# Mutating a helical minibinder against a phage protein

The target is a phage protein.

Target sequence: MNIKALIKKYEELWNEHSPFYEPVPYTSMVELFLKELKQLDEPEKVKVPQFMADWIDYFKKNGDWDLFQAMDYLFGKKEIREWLEYKNNQDLFARAWLDGYEVEKEKRYLVTLKNRQPLVKSQSGSTLYFSQDITARNYKGTQKELEDAKFGWVFDCPGIEIEEVK

Starting binder: SHRSGFKAFLREIIAILRAIAKRIDRSARRVRRRLRRNPGDPHRTRLLRAVLKVYAETKATLEKMIDRLEEELAKL

Computed backbone of the complex, before any changes:
């Protein structure tokens, strides 16, 4: 979609929304147009880890932080400074702040015994166990989810097969 | 009528983009002042330059959008 097509789309919406009856308020149309306009020239959004997404969200919701103040504050935190100093992560953070971001998806794993018995989730959803039914639905979990369920040992265990879900 | 109201809507969009560009200019000036005050820390200098680069790129995109919107507005 280009700018001319975007203008035509909103002209049509404008003509459908009489000033005497409006299911979409004027301020909502302004916000939606600006959002779509930004998307027209948008390069692929940068991907950031979840902890960095949480910090960006915090800064934007709490106080009058500008980009420099936020980065300078984070630069004072040892673990985050290490991330900011790695590769081009300063540029990554700045781009994420101004243009938006996607959160890096955590890897998910399928876990089976070598005899093909899958790790499955109980019907209640509260526990994991290895099913004797090799056709049972294999549970897809992150490393943290598996560790929280007391199955962190599967990553370092002979007799276990781990497959990353794509 | 509807067309004149829609033109006013587009003019408001352009005004908002111009205000954002002005705010980016003010932020960039603050960053340039901080660069002058902290020349001895290479990590902070790299950080401040990255911020300036992103500000410059964002402003250039806004100016393109404004020019395109004004061009299309003139045709209405």
């Amino acid at each position: 979609m280009n700018i001319k097509a975007l203008i035509k789309k909103y002209e049509e919406l404008w003509n459908e929304h009489s000033p005497f009856y409006e299911p979409v308020p004027y301020t909502s149309m302004v916000e939606l147009f600006l959002k779509e306009l930004k998307q027209l020239d948008e390069p692929e959004k940068v991907k950031v880890p979840q902890f960095m997404a949480d910090w960006i969200d915090y800064f934007k919701k709490n106080g009058d932080w500008d980009l420099f103040q936020a980065m300078d504050y984070l630069f004072g935190k040892k673990e985050i400074r290490e991330w900011l100093e790695y590769k081009n992560n300063q540029d990554l953070f700045a781009r994420a702040w101004l243009d938006g971001y996607e959160v890096e998806k955590e890897k998910r794993y399928l876990v089976t015994l070598k005899n093909r018995q899958p790790l499955v989730k109980s019907q209640s959803g509260s526990t994991l166990y290895f099913s004797q039914d090799i056709t049972a639905r294999n549970y897809k979990g992150t490393q943290k989810e598996l560790e929280d369920a007391k199955f962190g040992w599967v990553f370092d265990c002979p007799g276990i097969e781990i497959e990353e879900v794509k | 009528s509807h067309r004149s109201g829609f033109k006013a809507f587009l003019r408001e969009i352009i005004a908002i983009l111009r205000a954002i560009a002005k705010r980016i200019d003010r932020s960039a000036r603050r960053v340039r002042r901080r660069l002058r005050r902290n020349p001895g820390d290479p990590h902070r200098t790299r950080l401040l330059r990255a911020v300036l680069k992103v500000y410059a790129e964002t402003k250039a995109t806004l100016e393109k959008m404004i020019d395109r919107l004004e061009e299309e507005l003139a045709k209405l």

All structures and binding outcomes described here are computed predictions, not measurements.

## The helix faces and the C-terminal end

The first variant, L47W/E72D, is predicted to bind more weakly than the starting design, its parent. On binder helix 2, L47 rests against target M71 and Q90, with a backbone hydrogen bond to Q90. Tryptophan keeps M71 but trades Q90 for F68. Near the C-terminus, the shorter D72 still reaches target I7 but loses K4. Either loss could matter.

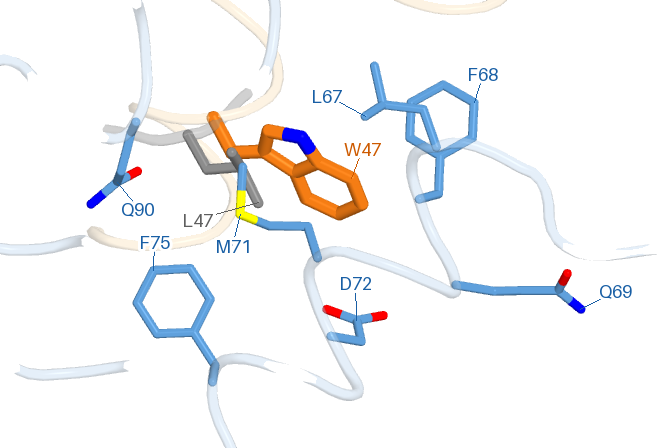
L47W beside target F68, M71 and Q90, with the old side chain gray, the new one orange and target residues blue. Dashes in these pictures mark polar contacts in a single prediction; only those that persist from model to model count as bonds in the text.

With I13W/L47I, predicted affinity falls sharply. In the parent, I13 on helix 1 sits among target V30, F33 and L34. The variant cannot be placed reliably, so there are no new contacts to read. Tryptophan may overfill that patch, though the β-branched isoleucine at 47 could also contribute.

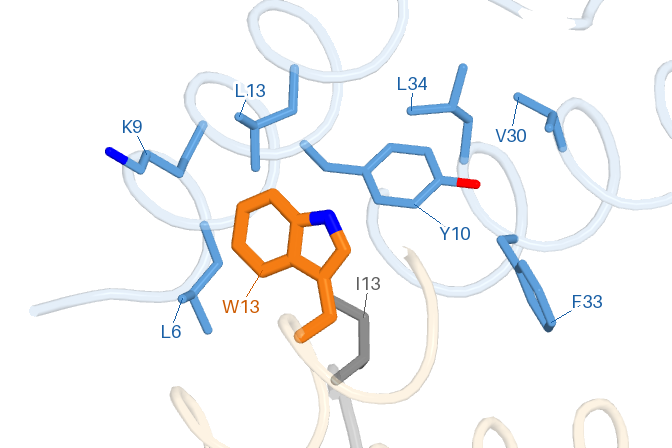
I13W with target V30, F33 and L34.

F6E alone is predicted to be strongly deleterious. Binder F6 lies against target I7, Y10, E11 and W14, and with glutamate there the complex has no well-defined arrangement. The likely cause is the loss of a broad nonpolar surface, compounded by placing an acid next to target E11.

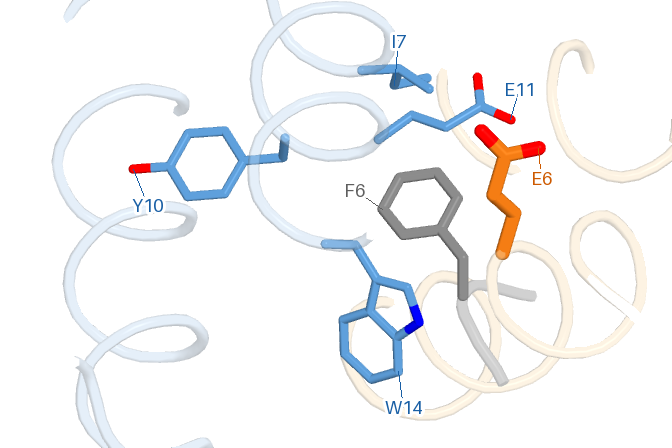
F6E superimposed on the parent's pose, with target I7, Y10, E11 and W14.

R68S comes out ahead in the prediction and becomes the parent. Arginine and serine both touch target I3 from late in helix 2, so the contacts do not explain the gain. Possibly a small side chain is easier to accommodate there than a long, charged one.

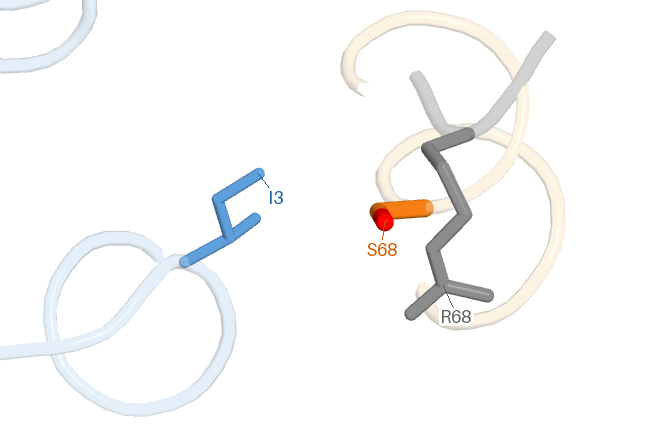
R68S next to target I3.

The predicted effect of L10P/T61A is strongly negative. Binder L10 covers target I7 and F33, while T61 hydrogen-bonds to target D41; the variant yields no trustworthy binding mode. Proline lacks the amide hydrogen a helix needs and may distort helix 1, but its effect cannot be separated from the loss of the threonine hydroxyl.

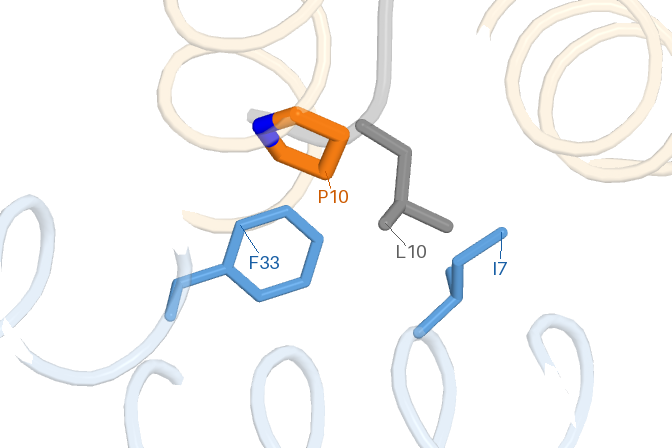
L10P with target I7 and F33.

## The middle of the interface and the aromatic patches

R34N/M65V comes out behind in the prediction. Late in helix 1, R34 leans on target F68, whereas asparagine finds no lasting partner. On helix 2, V65 retains methionine's contacts with target I3 and L37 but not D41, and binder L17 also loses target L37. Shortening both side chains may thin the packing in separate places.

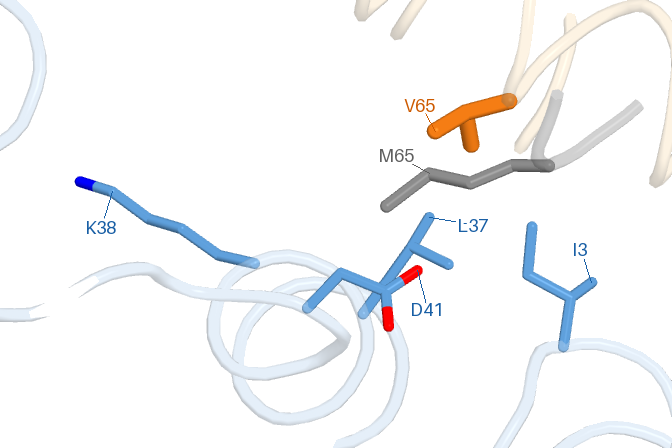
M65V among target I3, L37, K38 and D41.

For H43G/M65V, predicted affinity rises, and both mutations join R68S in the parent. V65 makes the same contacts as before. At the start of helix 2, glycine only grazes target F75 and E85, where histidine lay against them. Binder R30 and R34 gain salt bridges to target D66 and D72, and binder V31 meets target F68, although binder R46 and L47 give up some contacts. Glycine may let this end settle differently. The comparison casts suspicion on R34N in the previous variant, but neither pair isolates M65V.

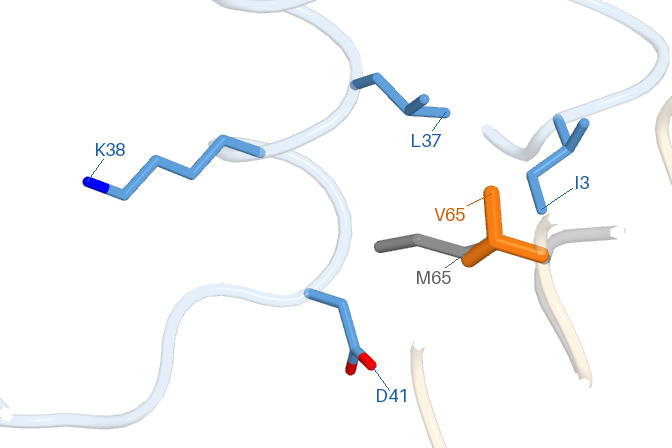
M65V and the neighboring target residues I3, L37 and D41.

F9I is predicted to bind much more weakly. The ring of binder F9 spans target W14, Y26, M29, V30 and F33. Isoleucine no longer reaches V30 or F33, and a new backbone hydrogen bond from binder A8 to target Y26 does not compensate. This site apparently needs reach as well as hydrophobicity.

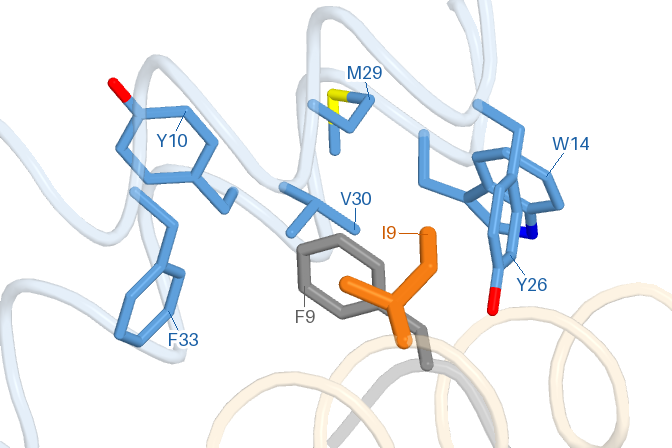
F9I with target W14, Y26, M29, V30 and F33.

T61A/S68R falls far behind in the prediction. Alanine loses threonine's contact with target D41, the restored arginine still touches target I3, and binder L69 slips off target I7. Undoing the favorable R68S probably accounts for part of the drop; the share due to T61A is unknown.

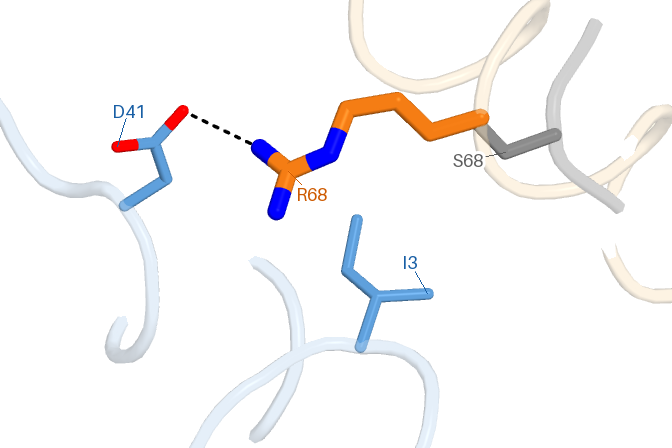
S68R near target I3 and D41.

Predicted affinity drops steeply with I13D/Y55E, and no dependable complex emerges. In the parent, I13 contacts target V30, F33 and L34, and Y55 on helix 2 contacts target L98. Each mutation presents a carboxylate to nonpolar surface, where shedding its water would presumably be costly.

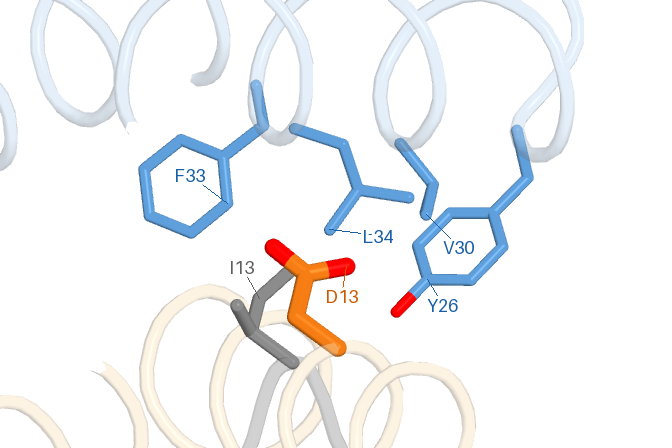
I13D with target Y26, V30, F33 and L34.

## Along helix 2 and across to helix 1

R46Q has a negative predicted effect. Early in helix 2, arginine lies along target Q90, which the shorter glutamine only brushes. Since no salt bridge is lost, side-chain length may be what counts here.

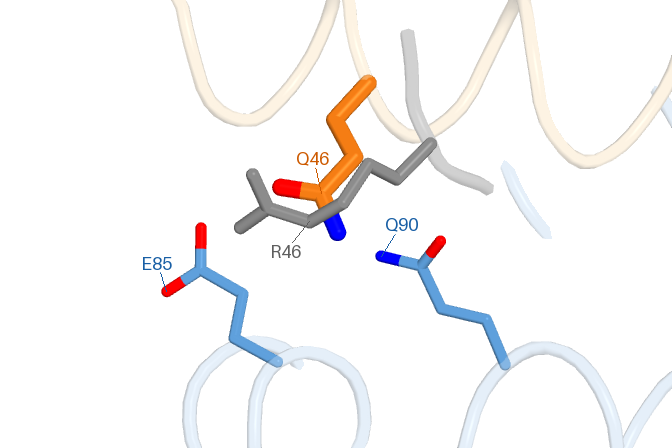
R46Q beside target E85 and Q90.

E57V/T61W is predicted to be neutral, so the parent stays. Valine gives up the salt bridge from binder E57 to target R95. Tryptophan spreads over target L37, K38 and D41 and hydrogen-bonds to D41, while binder R23 and R44 gain polar contacts with target D64 and D72. Gains and losses may cancel, or neither mutation may matter much.

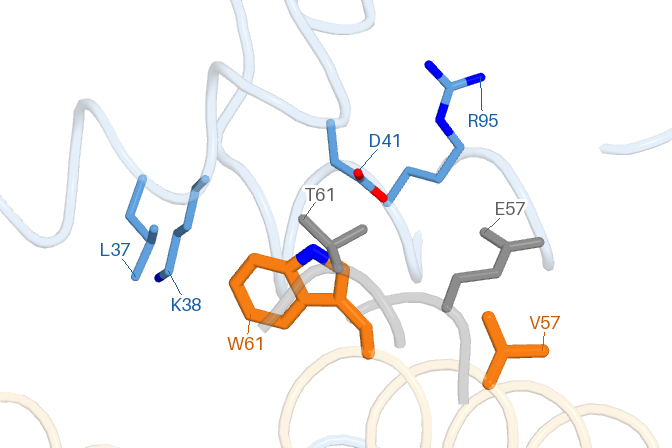
T61W and E57V with target L37, K38, D41 and R95.

With F9W/L47S, predicted affinity falls. W9 keeps all of phenylalanine's partners and adds target Y10. S47 keeps target M71, picks up F75 and makes a backbone hydrogen bond to Q90, but loses F93. Binder I16 also leaves target L34, although other contacts appear elsewhere. Serine may underfill its site, or the larger ring may displace helix 1.

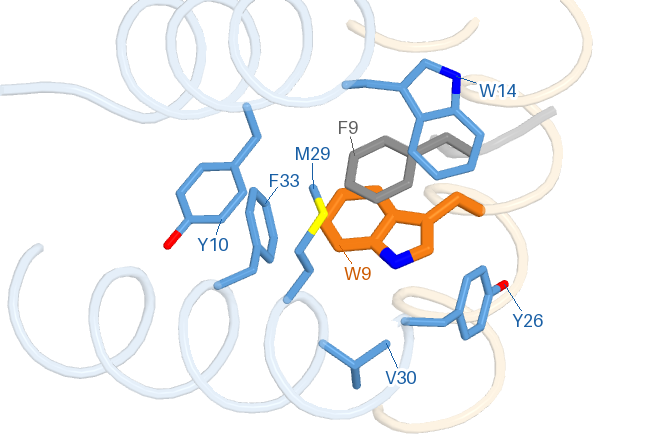
F9W among target Y10, W14, Y26 and F33.

L47P is predicted to be strongly deleterious. Proline touches target M71 and F75 but loses Q90 and F93, and binder R44 comes away from target F75. A new salt bridge between binder K53 and target D91 does not rescue it. Like serine, proline falls short of F93, and it probably strains helix 2 as well.

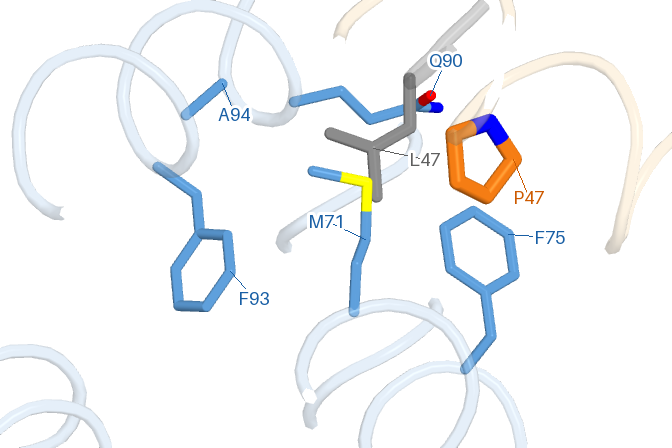
L47P with target M71, F75, Q90 and F93.

L17Y/V51E comes out far behind in the prediction, with its position on the target unresolved. In the parent, L17 on helix 1 meets target L37, and V51 on helix 2 sits against target L67 and A94. A buried charge at 51 is a plausible cause, as is crowding by tyrosine at 17.

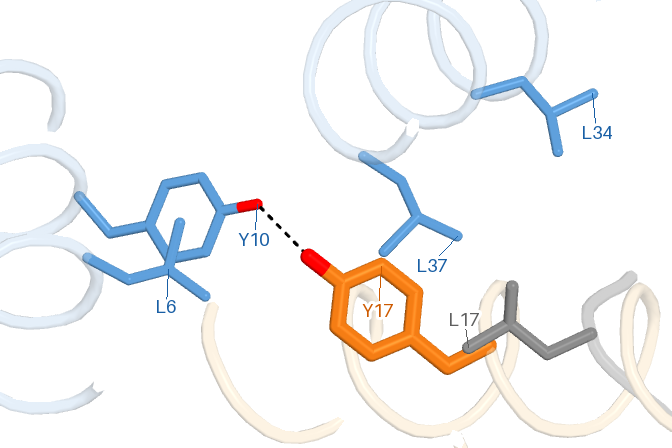
L17Y near target L6, Y10, L34 and L37.

## The hydrophobic patches and their polar borders

F6L/E12D is predicted to bind more weakly. Binder L6 retains only target E11, losing I7, Y10 and W14. Binder D12 preserves the hydrogen bond to target Y26 but not glutamate's packing against it. Binder H2, S68 and L69 lose contacts too. Together with F6E, this suggests that position 6 benefits from a ring, though E12D may share the cost.

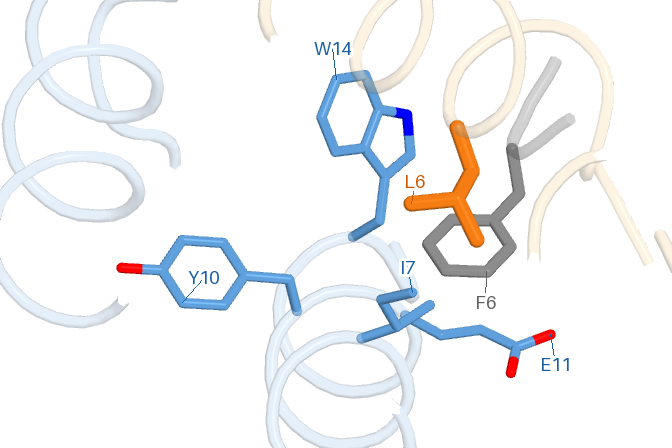
F6L with target I7, Y10, E11 and W14.

The predicted effect of R30G/V65T is negative. Glycine removes binder R30's salt bridge to target D66 and its contact with F68, and may loosen helix 1. Threonine is about valine's size but more polar, and keeps target L37 while losing I3. Both changes offer a reasonable explanation.

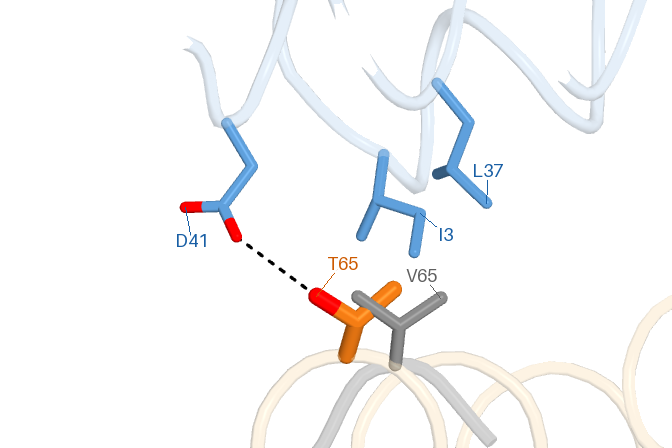
V65T beside target I3, L37 and D41.

A8E/T58Q is predicted to bind more tightly, and both mutations are kept. Binder position 8 only skims target Y26, as either alanine or glutamate. In the middle of helix 2, T58 has no persistent partner, whereas the longer glutamine hydrogen-bonds to target D99. That bond is the most visible explanation, but a contribution from A8E cannot be excluded.

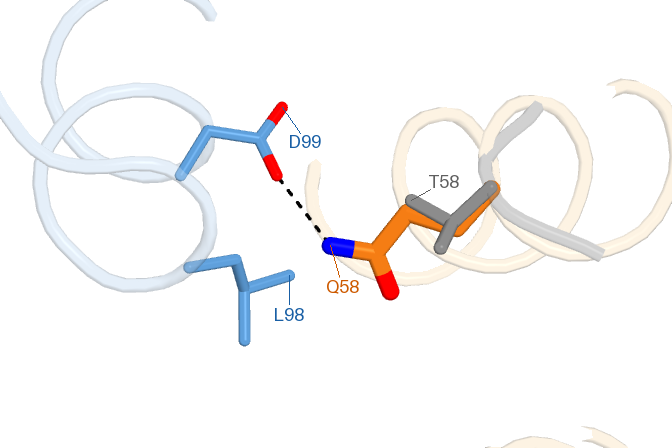
T58Q with target L98 and D99.

## The whole interface

The best design carries A8E/H43G/T58Q/M65V/R68S. It comes out far ahead of the start in the prediction, with a confidently modelled interface.

Its sequence: SHRSGFKEFLREIIAILRAIAKRIDRSARRVRRRLRRNPGDPGRTRLLRAVLKVYAEQKATLEKVIDSLEEELAKL

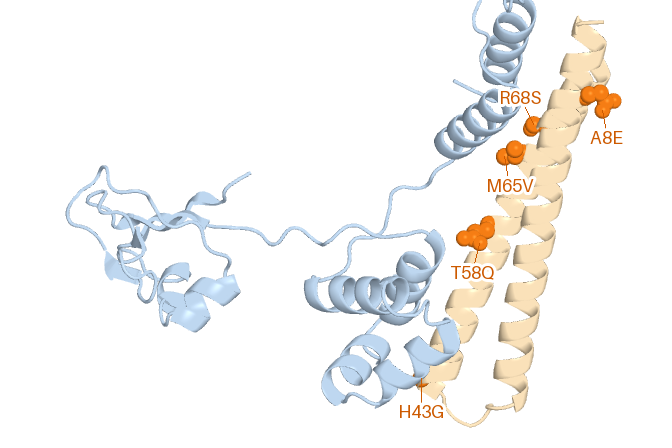
The final complex, with the target pale blue, the binder pale orange and side chains that differ from the start as orange spheres.

On binder helix 1, the predictions favor phenylalanines at 6 and 9, against the target surface around W14, supported by aliphatic L10, I13 and I16 over target I7, V30, F33 and L34. The evidence is clearest for F6 and F9, where single mutations are very costly. Binder E12 borders this patch with a hydrogen bond to target Y26.

On helix 2, they favor leucine at 47, reaching target M71 and F93, and nonpolar surface from V51, V54 and Y55 against target L67, A94 and L98. Near target I3, serine is preferred to arginine at 68, and valine is accommodated at 65. Around the edges, the favored design uses long polar side chains: binder R30 and R34 by target F68 and its acidic neighbors, R46 along target Q90, E57 paired with target R95, and Q58 reaching target D99. Of these, only R46 is tested alone.

The predictions argue against acids facing the hydrophobic patches, proline within either helix, and smaller side chains at 6, 9 or 47. Extra bulk is no dependable remedy, since no variant that introduces tryptophan is predicted to bind more tightly than its parent.